# Nanobody edits against a Planctomycetota ferredoxin

The site on this target posed a problem of mixed chemistry. Its strands carried lysine, glutamate and glutamine along with glycine and tryptophan, while its loops contributed histidines, a proline and leucines. A binder had to cover the nonpolar parts while giving the polar groups either a partner or access to water.

The target was the ferredoxin component of the naphthalene 1,2-dioxygenase/salicylate 5-hydroxylase systems from Planctomycetota, possibly just one domain of it. The binder was a 118-residue nanobody (VHH).

Target sequence: MPNTDWLPAAELADVPPGTAAEAVVGDAIVALVNVNGDIHALDGMCAHQGGPLGRGKLEGCTLTCPWHGWQYDAMTGQQLLSQHIRQRRYPVRIEGGTILVRLSDG

Starting nanobody: EVQLVESGGGVVQPGGSLRLSCAASGFTSDNYLDYWYRQAAGIERELIATINSDGDTDYVDSVKGRFTISRDNSENTMYLQMNSLRAEDTGLYYCARFDLVTWEPTYWGQGTLVTVSS

In silico complex, binder last:
């Protein structure tokens, strides 16, 4: 069942370059970020008290959480101040203008 | 017109101290995040400390225990107290502000140079 591992997250047109978006994918909240045309998917619950990271501000490769302003590398999920804090990344695939995300490595 | 202006950079010996200032003017928001960044020659700019409008602080590991960020709201001024300076702390230090109310692009200061050399 090839599409049980890949879930629709958003339309690509709804996440233009330079933006972030929040998506509900299965049971997970996902932050989708478009860095110069490349879509990345991160755990959408900021490590600081669960703020909505996908509703944050993307400036270049820096994603800023709107609640308390924690900043992350949008491509890797790395918190910019602490080497010990990294948002989980999810694999992304684009099919037919739809962003697909895989929540489980299997 | 909003502005951030850094000052206090200079030349200091290893083990010495400096206090940087960042004077903010023209901002009307009460919800923001202030940053100190630094940039050494040939290296990408590095975030080193942050303080939010509630006074919560955070630091990159390499400066914890040596640097202290603070703010004096009555003077609209943020500070970076830098102690136990090392040669690797040499660089151009920038303050920056992201306004959580207006969502304008991050405002940047001009930078102030810190040189740590014997």

All structures and binding outcomes here were predicted by computer from a modelled interface, and none was measured. Each mutant was made from and compared with the template, meaning the best design up to that point. Numbering runs sequentially along each chain and follows no antibody scheme.

## Y35H

The binder's Tyr35, in CDR1, lay against Gln71 of the target. Replacing it with histidine was expected to hurt, and the template was kept. The mutant could not be placed reliably on the target, so its contacts were unknown. The smaller ring may have fallen short of the surface that tyrosine covered.

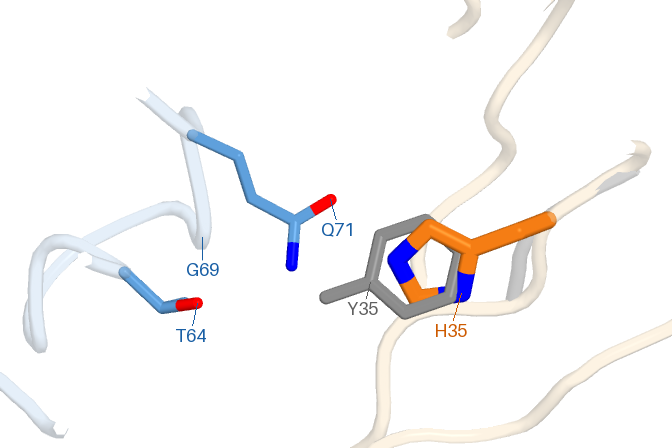
Y35H beside target Thr64, Gly69 and Gln71, with the old side chain in gray, the new one in orange and target residues in blue. Here and below, any dashes link polar atoms that lie close in one sampled model; some don't hold up in repeat predictions, and the text doesn't count them.

## F98Y

In CDR3, the binder's Phe98 rested on target Lys57. Tyrosine in its place was expected to hurt, so phenylalanine stayed. No dependable binding geometry emerged. Since the residues differ only by a hydroxyl, the tip of the ring perhaps had neither room nor a partner for a polar group.

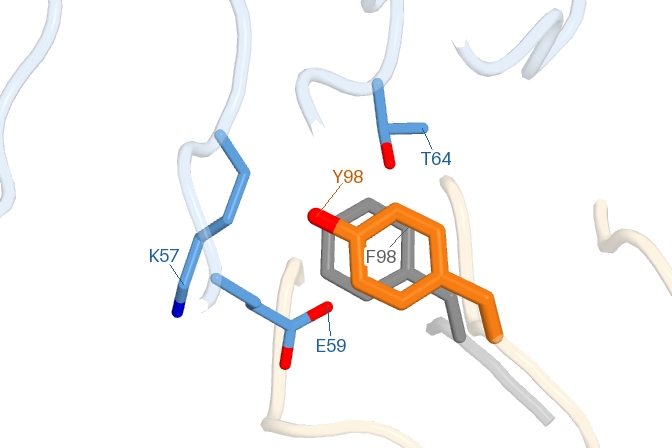
F98Y with target Lys57, Glu59 and Thr64.

## L100H

This edit put histidine in place of CDR3's Leu100, which touched the target's Pro66. It was expected to hurt and was dropped. The mutant's position on the target was uncertain, but proline's hydrocarbon ring plausibly suited leucine better than a polar imidazole.

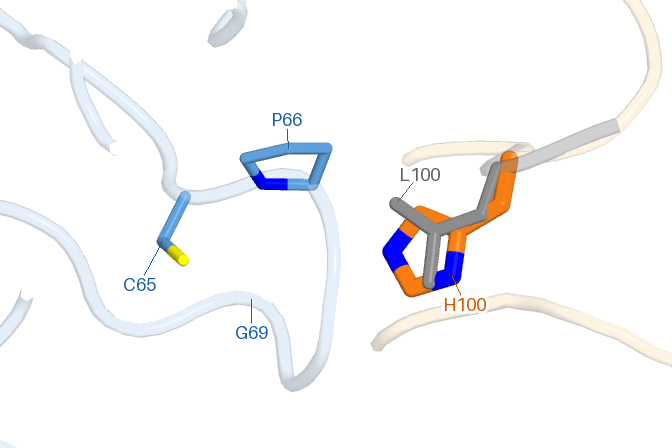
L100H laid onto the template's pose, near target Cys65, Pro66 and Gly69.

## N52G

Asn52, in the binder's CDR2, only grazed target His68. Removing its side chain with glycine was expected to hurt, leaving the template unchanged. The complex was not modelled with confidence, and so faint a contact hardly explained the loss. Glycine may have loosened the loop or removed useful polar character.

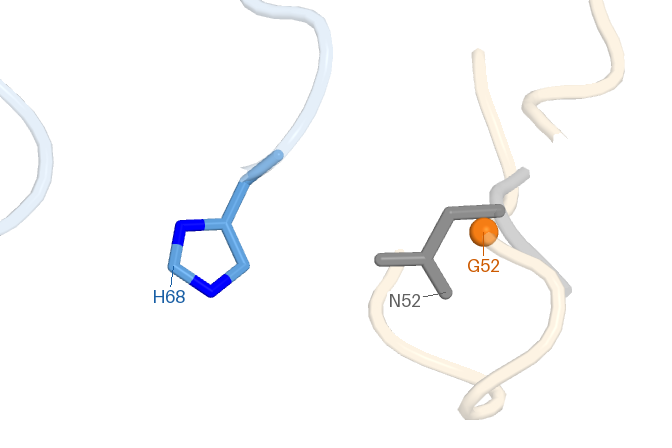
N52G next to target His68.

## T106R

The binder's Thr106, in CDR3, hydrogen-bonded to target Glu59 through both backbone and side chain. An arginine here was expected to hurt and was not adopted. There was no trustworthy structure to inspect. Although arginine's charge complements glutamate, its long side chain probably could not reproduce threonine's close-range bond.

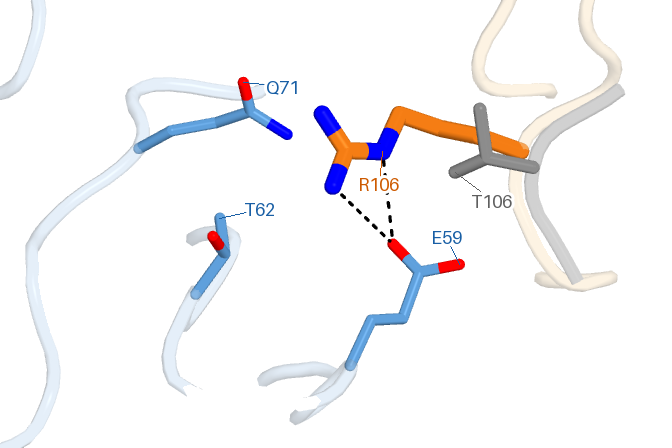
T106R with target Glu59, Thr62 and Gln71.

## L100D

Aspartate replaced Leu100, the CDR3 residue lying against target Pro66. The edit was expected to hurt, and leucine was retained. The prediction did not settle on a reliable pose. As with histidine, a polar group was probably a poor match for proline, and a carboxylate is especially costly to shield from water.

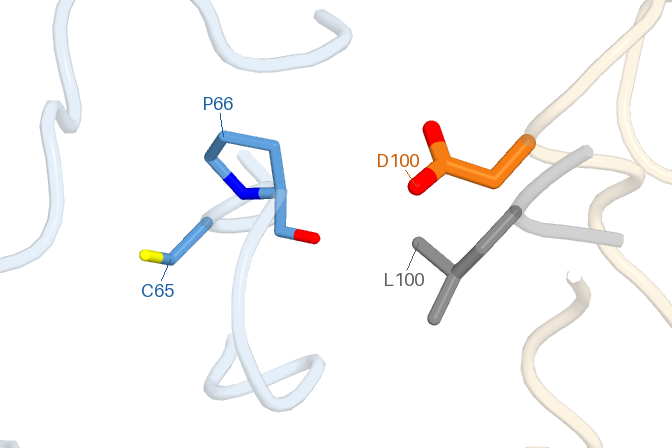
L100D beside target Cys65 and Pro66.

## F98A

Here the binder's Phe98, whose ring met target Lys57, became alanine. This was expected to hurt, so the template stood. The mutant's contacts could not be established, though a methyl group would likely cover little of lysine's hydrocarbon stem. Together with the tyrosine result, this suggested a need for a large side chain without a polar tip.

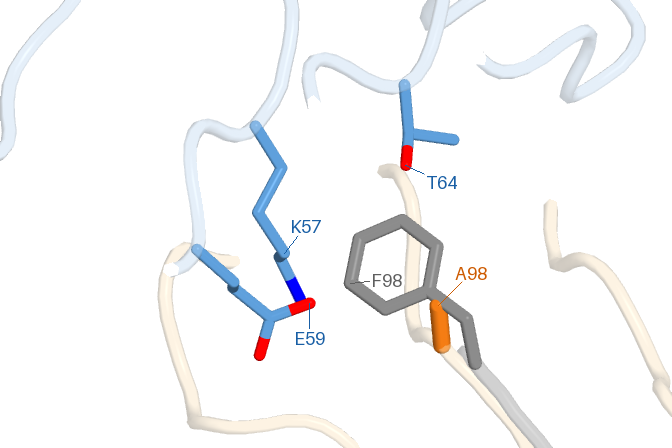
F98A near target Lys57, Glu59 and Thr64.

## L33V

Leu33, in the binder's CDR1, sat against target Gly69 and was shortened to valine. The edit was expected to help greatly, and the mutant became the template.

Valine kept the Gly69 contact, while the binder's Trp103 gained one with target Arg55. Glycine has no side chain, so a residue facing it meets the target's backbone directly. A shorter residue may have let the nanobody seat more comfortably on that surface.

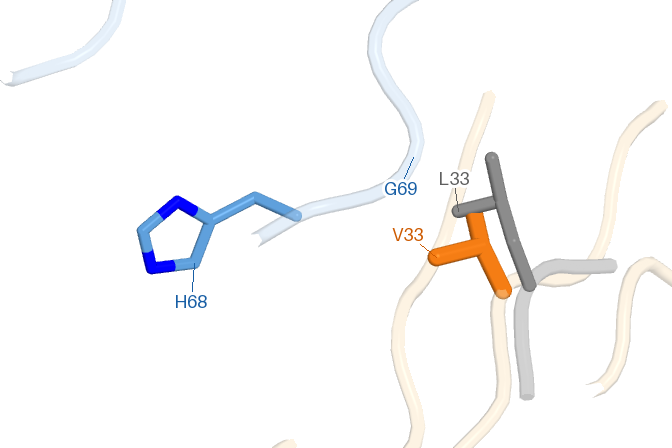
L33V facing target His68 and Gly69.

## T50I

The binder's Thr50, in CDR2, was in contact with target Leu81. Changing it to isoleucine was expected to help, and the edit joined Val33 in the template.

Ile50 touched target Trp70 as well as Leu81. Elsewhere, binder Tyr35 gained a hydrogen bond to target Gln71 and binder Asp58 reached Trp70, while binder Trp103 lost target Arg55. Isoleucine keeps threonine's branching but is larger and nonpolar, which probably suited the tryptophan and leucine opposite it.

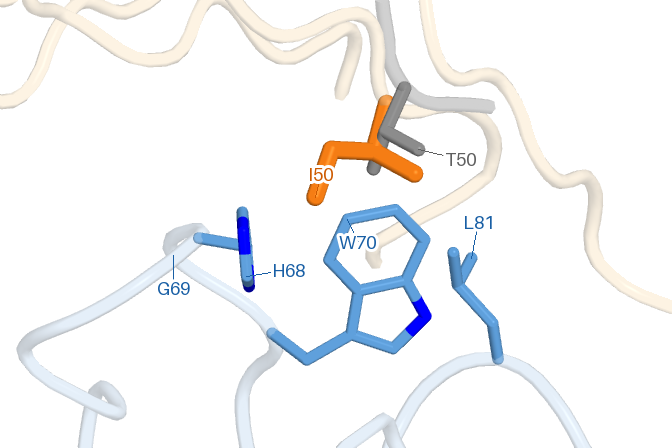
T50I among target His68, Gly69, Trp70 and Leu81.

## N52D

In this template, CDR2's Asn52 brushed the target's His68 and Trp70. Aspartate was expected to make little difference and was not carried forward.

Asp52 leaned on His68 and hydrogen-bonded to Trp70, and binder Asp54 formed a hydrogen bond to His68. Binder Asp58, however, lost contact with target Leu81. That loss and the cost of partly burying a charge may have cancelled the new bonds.

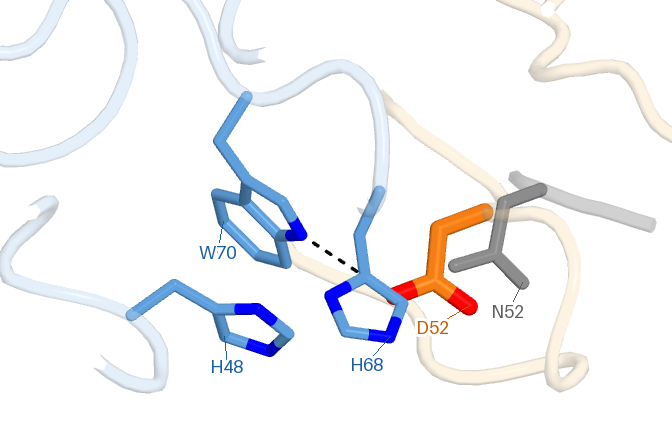
N52D with target His48, His68 and Trp70.

## Y35N

The binder's Tyr35 now hydrogen-bonded to the backbone of target Gly69 and to Gln71, against which it also lay. Exchanging it for asparagine was expected to hurt badly, so tyrosine remained. Asn35 scarcely reached Gln71, and a new contact between binder Asn52 and target His68 did not compensate. Asparagine can form hydrogen bonds, but it appeared too short to make these ones.

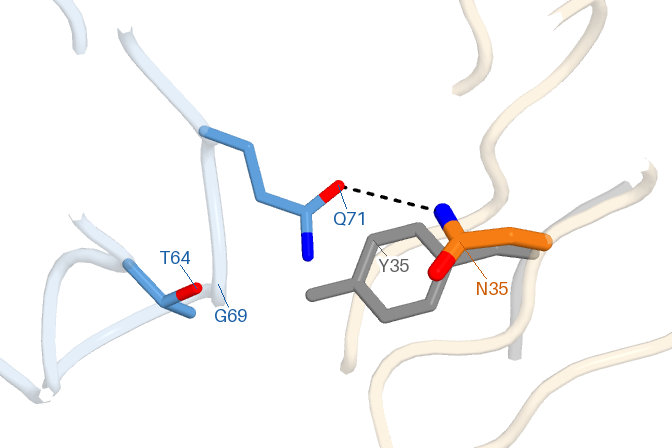
Y35N near target Thr64, Gly69 and Gln71.

## V33S

Serine replaced the binder's Val33, which rested on target Gly69. The edit was expected neither to help nor to hurt appreciably, and the template kept valine.

Ser33 only skimmed target His68 and Gly69. Binder Asn52 gained a hydrogen bond to the His68 backbone, and binder Leu100 also met His68. The bond from binder Tyr35 to target Gln71 disappeared, as did the contact from binder Asp58 to target Leu81. Small size seemed to matter more here than nonpolar character.

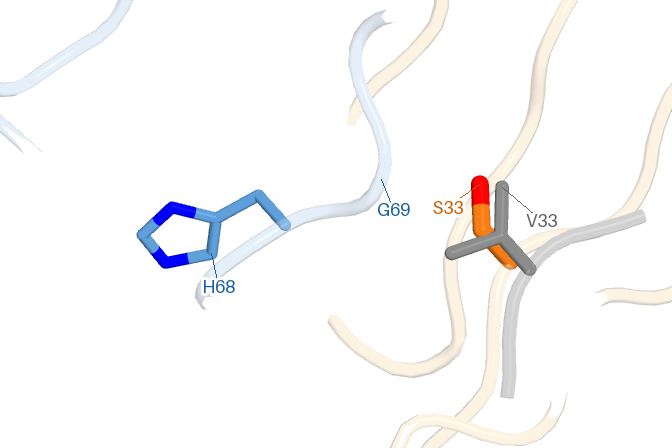
V33S beside target His68 and Gly69.

## T106K

Lysine was substituted for CDR3's Thr106, whose backbone and hydroxyl both bonded to target Glu59. It was expected to hurt severely and was discarded.

Lys106 kept the backbone bond and formed a salt bridge with Glu59, while binder Tyr35 lost its hydrogen bond to target Gln71. These contacts did not readily explain so large a loss. A salt bridge on a flexible side chain may have been a poor exchange for threonine's compact fit.

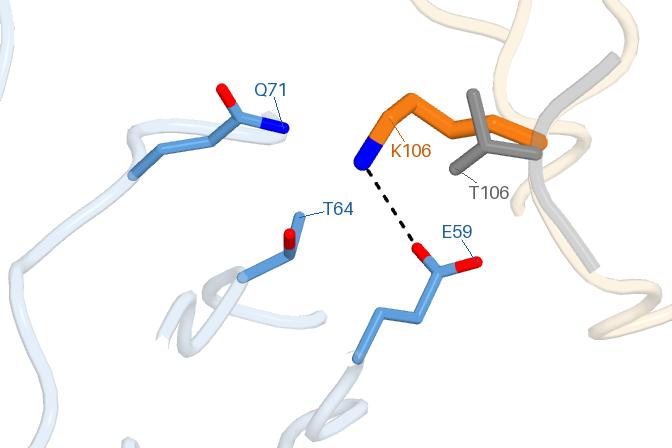
T106K with target Glu59, Thr64 and Gln71.

## V33R

The binder's Val33, in contact with target Gly69, became arginine. The change was expected to hurt greatly, and valine stayed. No credible placement of the mutant was found. A long, charged side chain probably had no room so near the target's backbone, consistent with valine and serine faring better than leucine.

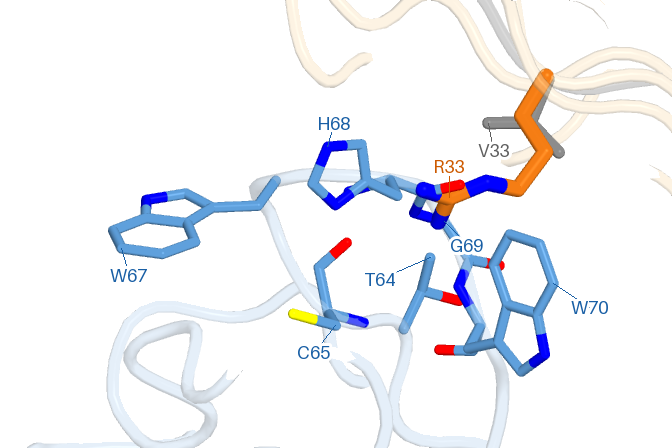
V33R laid onto the template's pose, among target Thr64, Cys65, Trp67, His68, Gly69 and Trp70.

## T106D

This mutant carried aspartate in place of the binder's Thr106, the hydrogen-bond partner of target Glu59. Expected to hurt badly, the edit was left out of the template. Asp106 brought its negative charge close to Glu59, and the hydrogen bonds were gone. Repulsion likely contributed, but positive residues had also fared poorly, which pointed to a preference for threonine's small, neutral side chain.

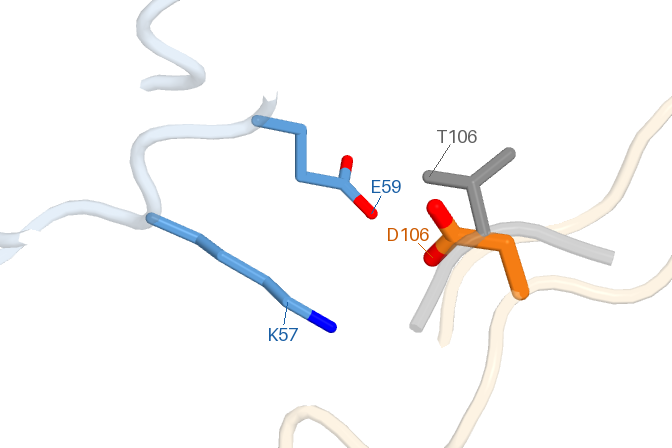
T106D near target Lys57 and Glu59.

## D56E

Asp56, in the binder's CDR2, lay against target Trp70 and was lengthened to glutamate. This was expected to help, and Glu56 entered the template alongside Val33 and Ile50.

The new side chain met target His48 instead, touching it and forming a hydrogen bond. Binder Tyr35 lost its hydrogen bond to target Gln71. With the charge unchanged, the gain probably came from reach, as the extra methylene brought the carboxylate to a polar partner.

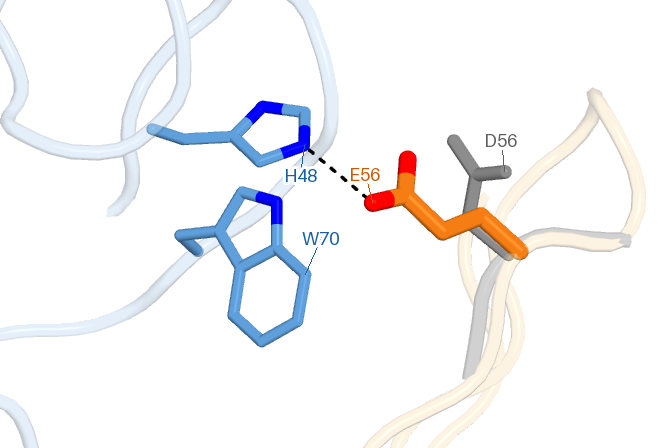
D56E with target His48 and Trp70.

## Y35I

The binder's Tyr35 still lay against target Gln71 and hydrogen-bonded to the Gly69 backbone. Isoleucine at this position was expected to hurt severely, and the template was unchanged. The mutant's binding mode remained unresolved. Like histidine and asparagine, isoleucine lacks a long ring tipped with a hydroxyl, the combination that seemed to serve this spot.

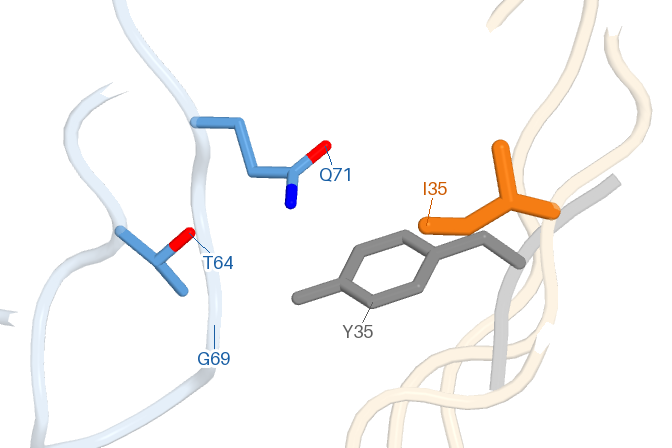
Y35I beside target Thr64, Gly69 and Gln71.

## N52F

Phenylalanine replaced CDR2's Asn52, which made only glancing contact with target His68. The edit was expected to hurt greatly and was set aside. The modelled complex was too uncertain to interpret. The ring may have crowded a position suited to a small polar residue, since light contact need not mean spare room.

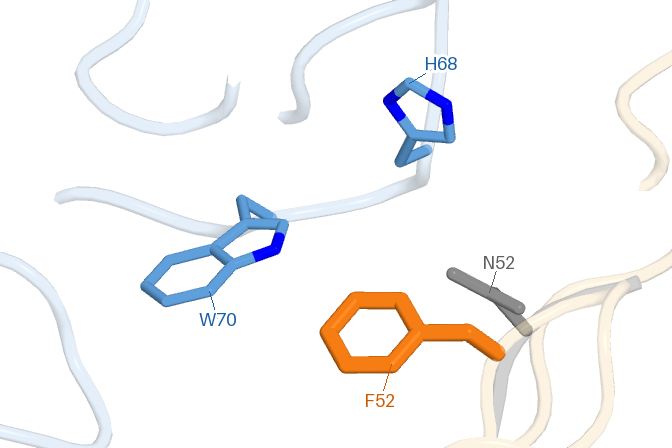
N52F near target His68 and Trp70.

## V33L

This edit returned the binder's Val33, seated on target Gly69, to leucine, now with Ile50 and Glu56 present. The reversal was expected to hurt, so valine was kept.

Leu33 still touched Gly69. Binder Leu47 and Ile50 gained contacts with target Gln71 and Gly69, respectively, but binder Glu56 no longer lay against target His48, nor binder Phe98 against target Thr64. The extra bulk may have shifted the nanobody enough to disturb contacts elsewhere.

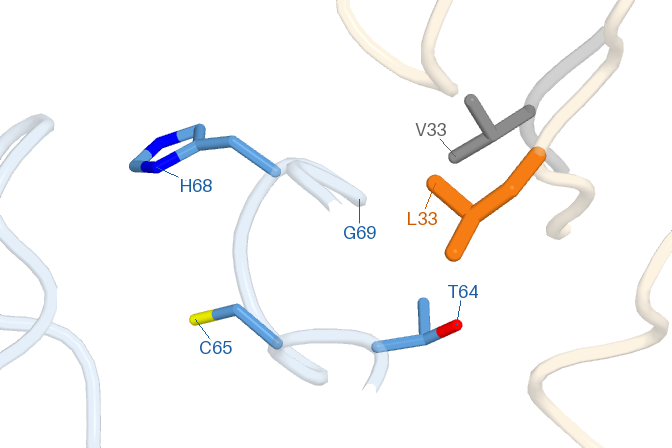
V33L with target Thr64, Cys65, His68 and Gly69.

## L33V, T50I and D56E together

The best design carried these three edits, which together were expected to help greatly relative to the starting nanobody. Its interface was predicted with confidence.

Final nanobody: EVQLVESGGGVVQPGGSLRLSCAASGFTSDNYVDYWYRQAAGIERELIAIINSDGETDYVDSVKGRFTISRDNSENTMYLQMNSLRAEDTGLYYCARFDLVTWEPTYWGQGTLVTVSS

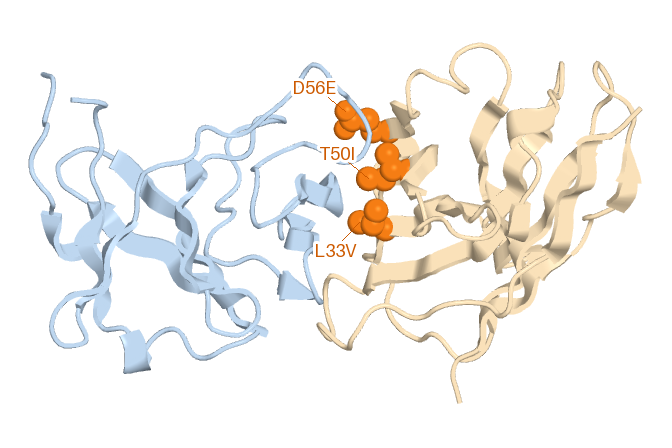
The whole final complex, with the target in pale blue, the binder in pale orange and the side chains changed by L33V, T50I and D56E as orange spheres.

## What the predictions favored

Around target Gly69 and Gln71, the predictions favored a small residue at binder position 33, valine or serine, and tyrosine at 35. That tyrosine bonded to the Gly69 backbone and covered Gln71, while its hydrogen bond to Gln71 appeared dispensable. In CDR2, they favored nonpolar isoleucine at 50 against target Trp70 and Leu81, a small polar residue at 52, and glutamate at 56, long enough to reach target His48.

In CDR3, the preferred residues were phenylalanine at 98 against target Lys57 and Thr64, leucine at 100 against target Pro66, and threonine at 106 bonded to target Glu59.

Other binder residues carried parts of the modelled interface but were never edited, so their preferences remained untested. Trp103 covered target Gly56, Lys57 and Pro66 and made a backbone hydrogen bond to Lys57, while Asp58 met target Trp70. In the framework, Tyr37 bonded to target Gln71, Leu47 touched target Leu80 and Leu81, and Val60 also touched Leu81.

The predictions disfavored bulk at binder positions 33 and 52, glycine at 52, shorter substitutes for Tyr35, trimming or hydroxylating Phe98, and polar residues at 100. They also disfavored charge of either sign at 106, even when it produced a salt bridge. Overall, they favored side chains whose length and polarity matched the surface opposite, and added contacts alone were no assurance of better predicted binding.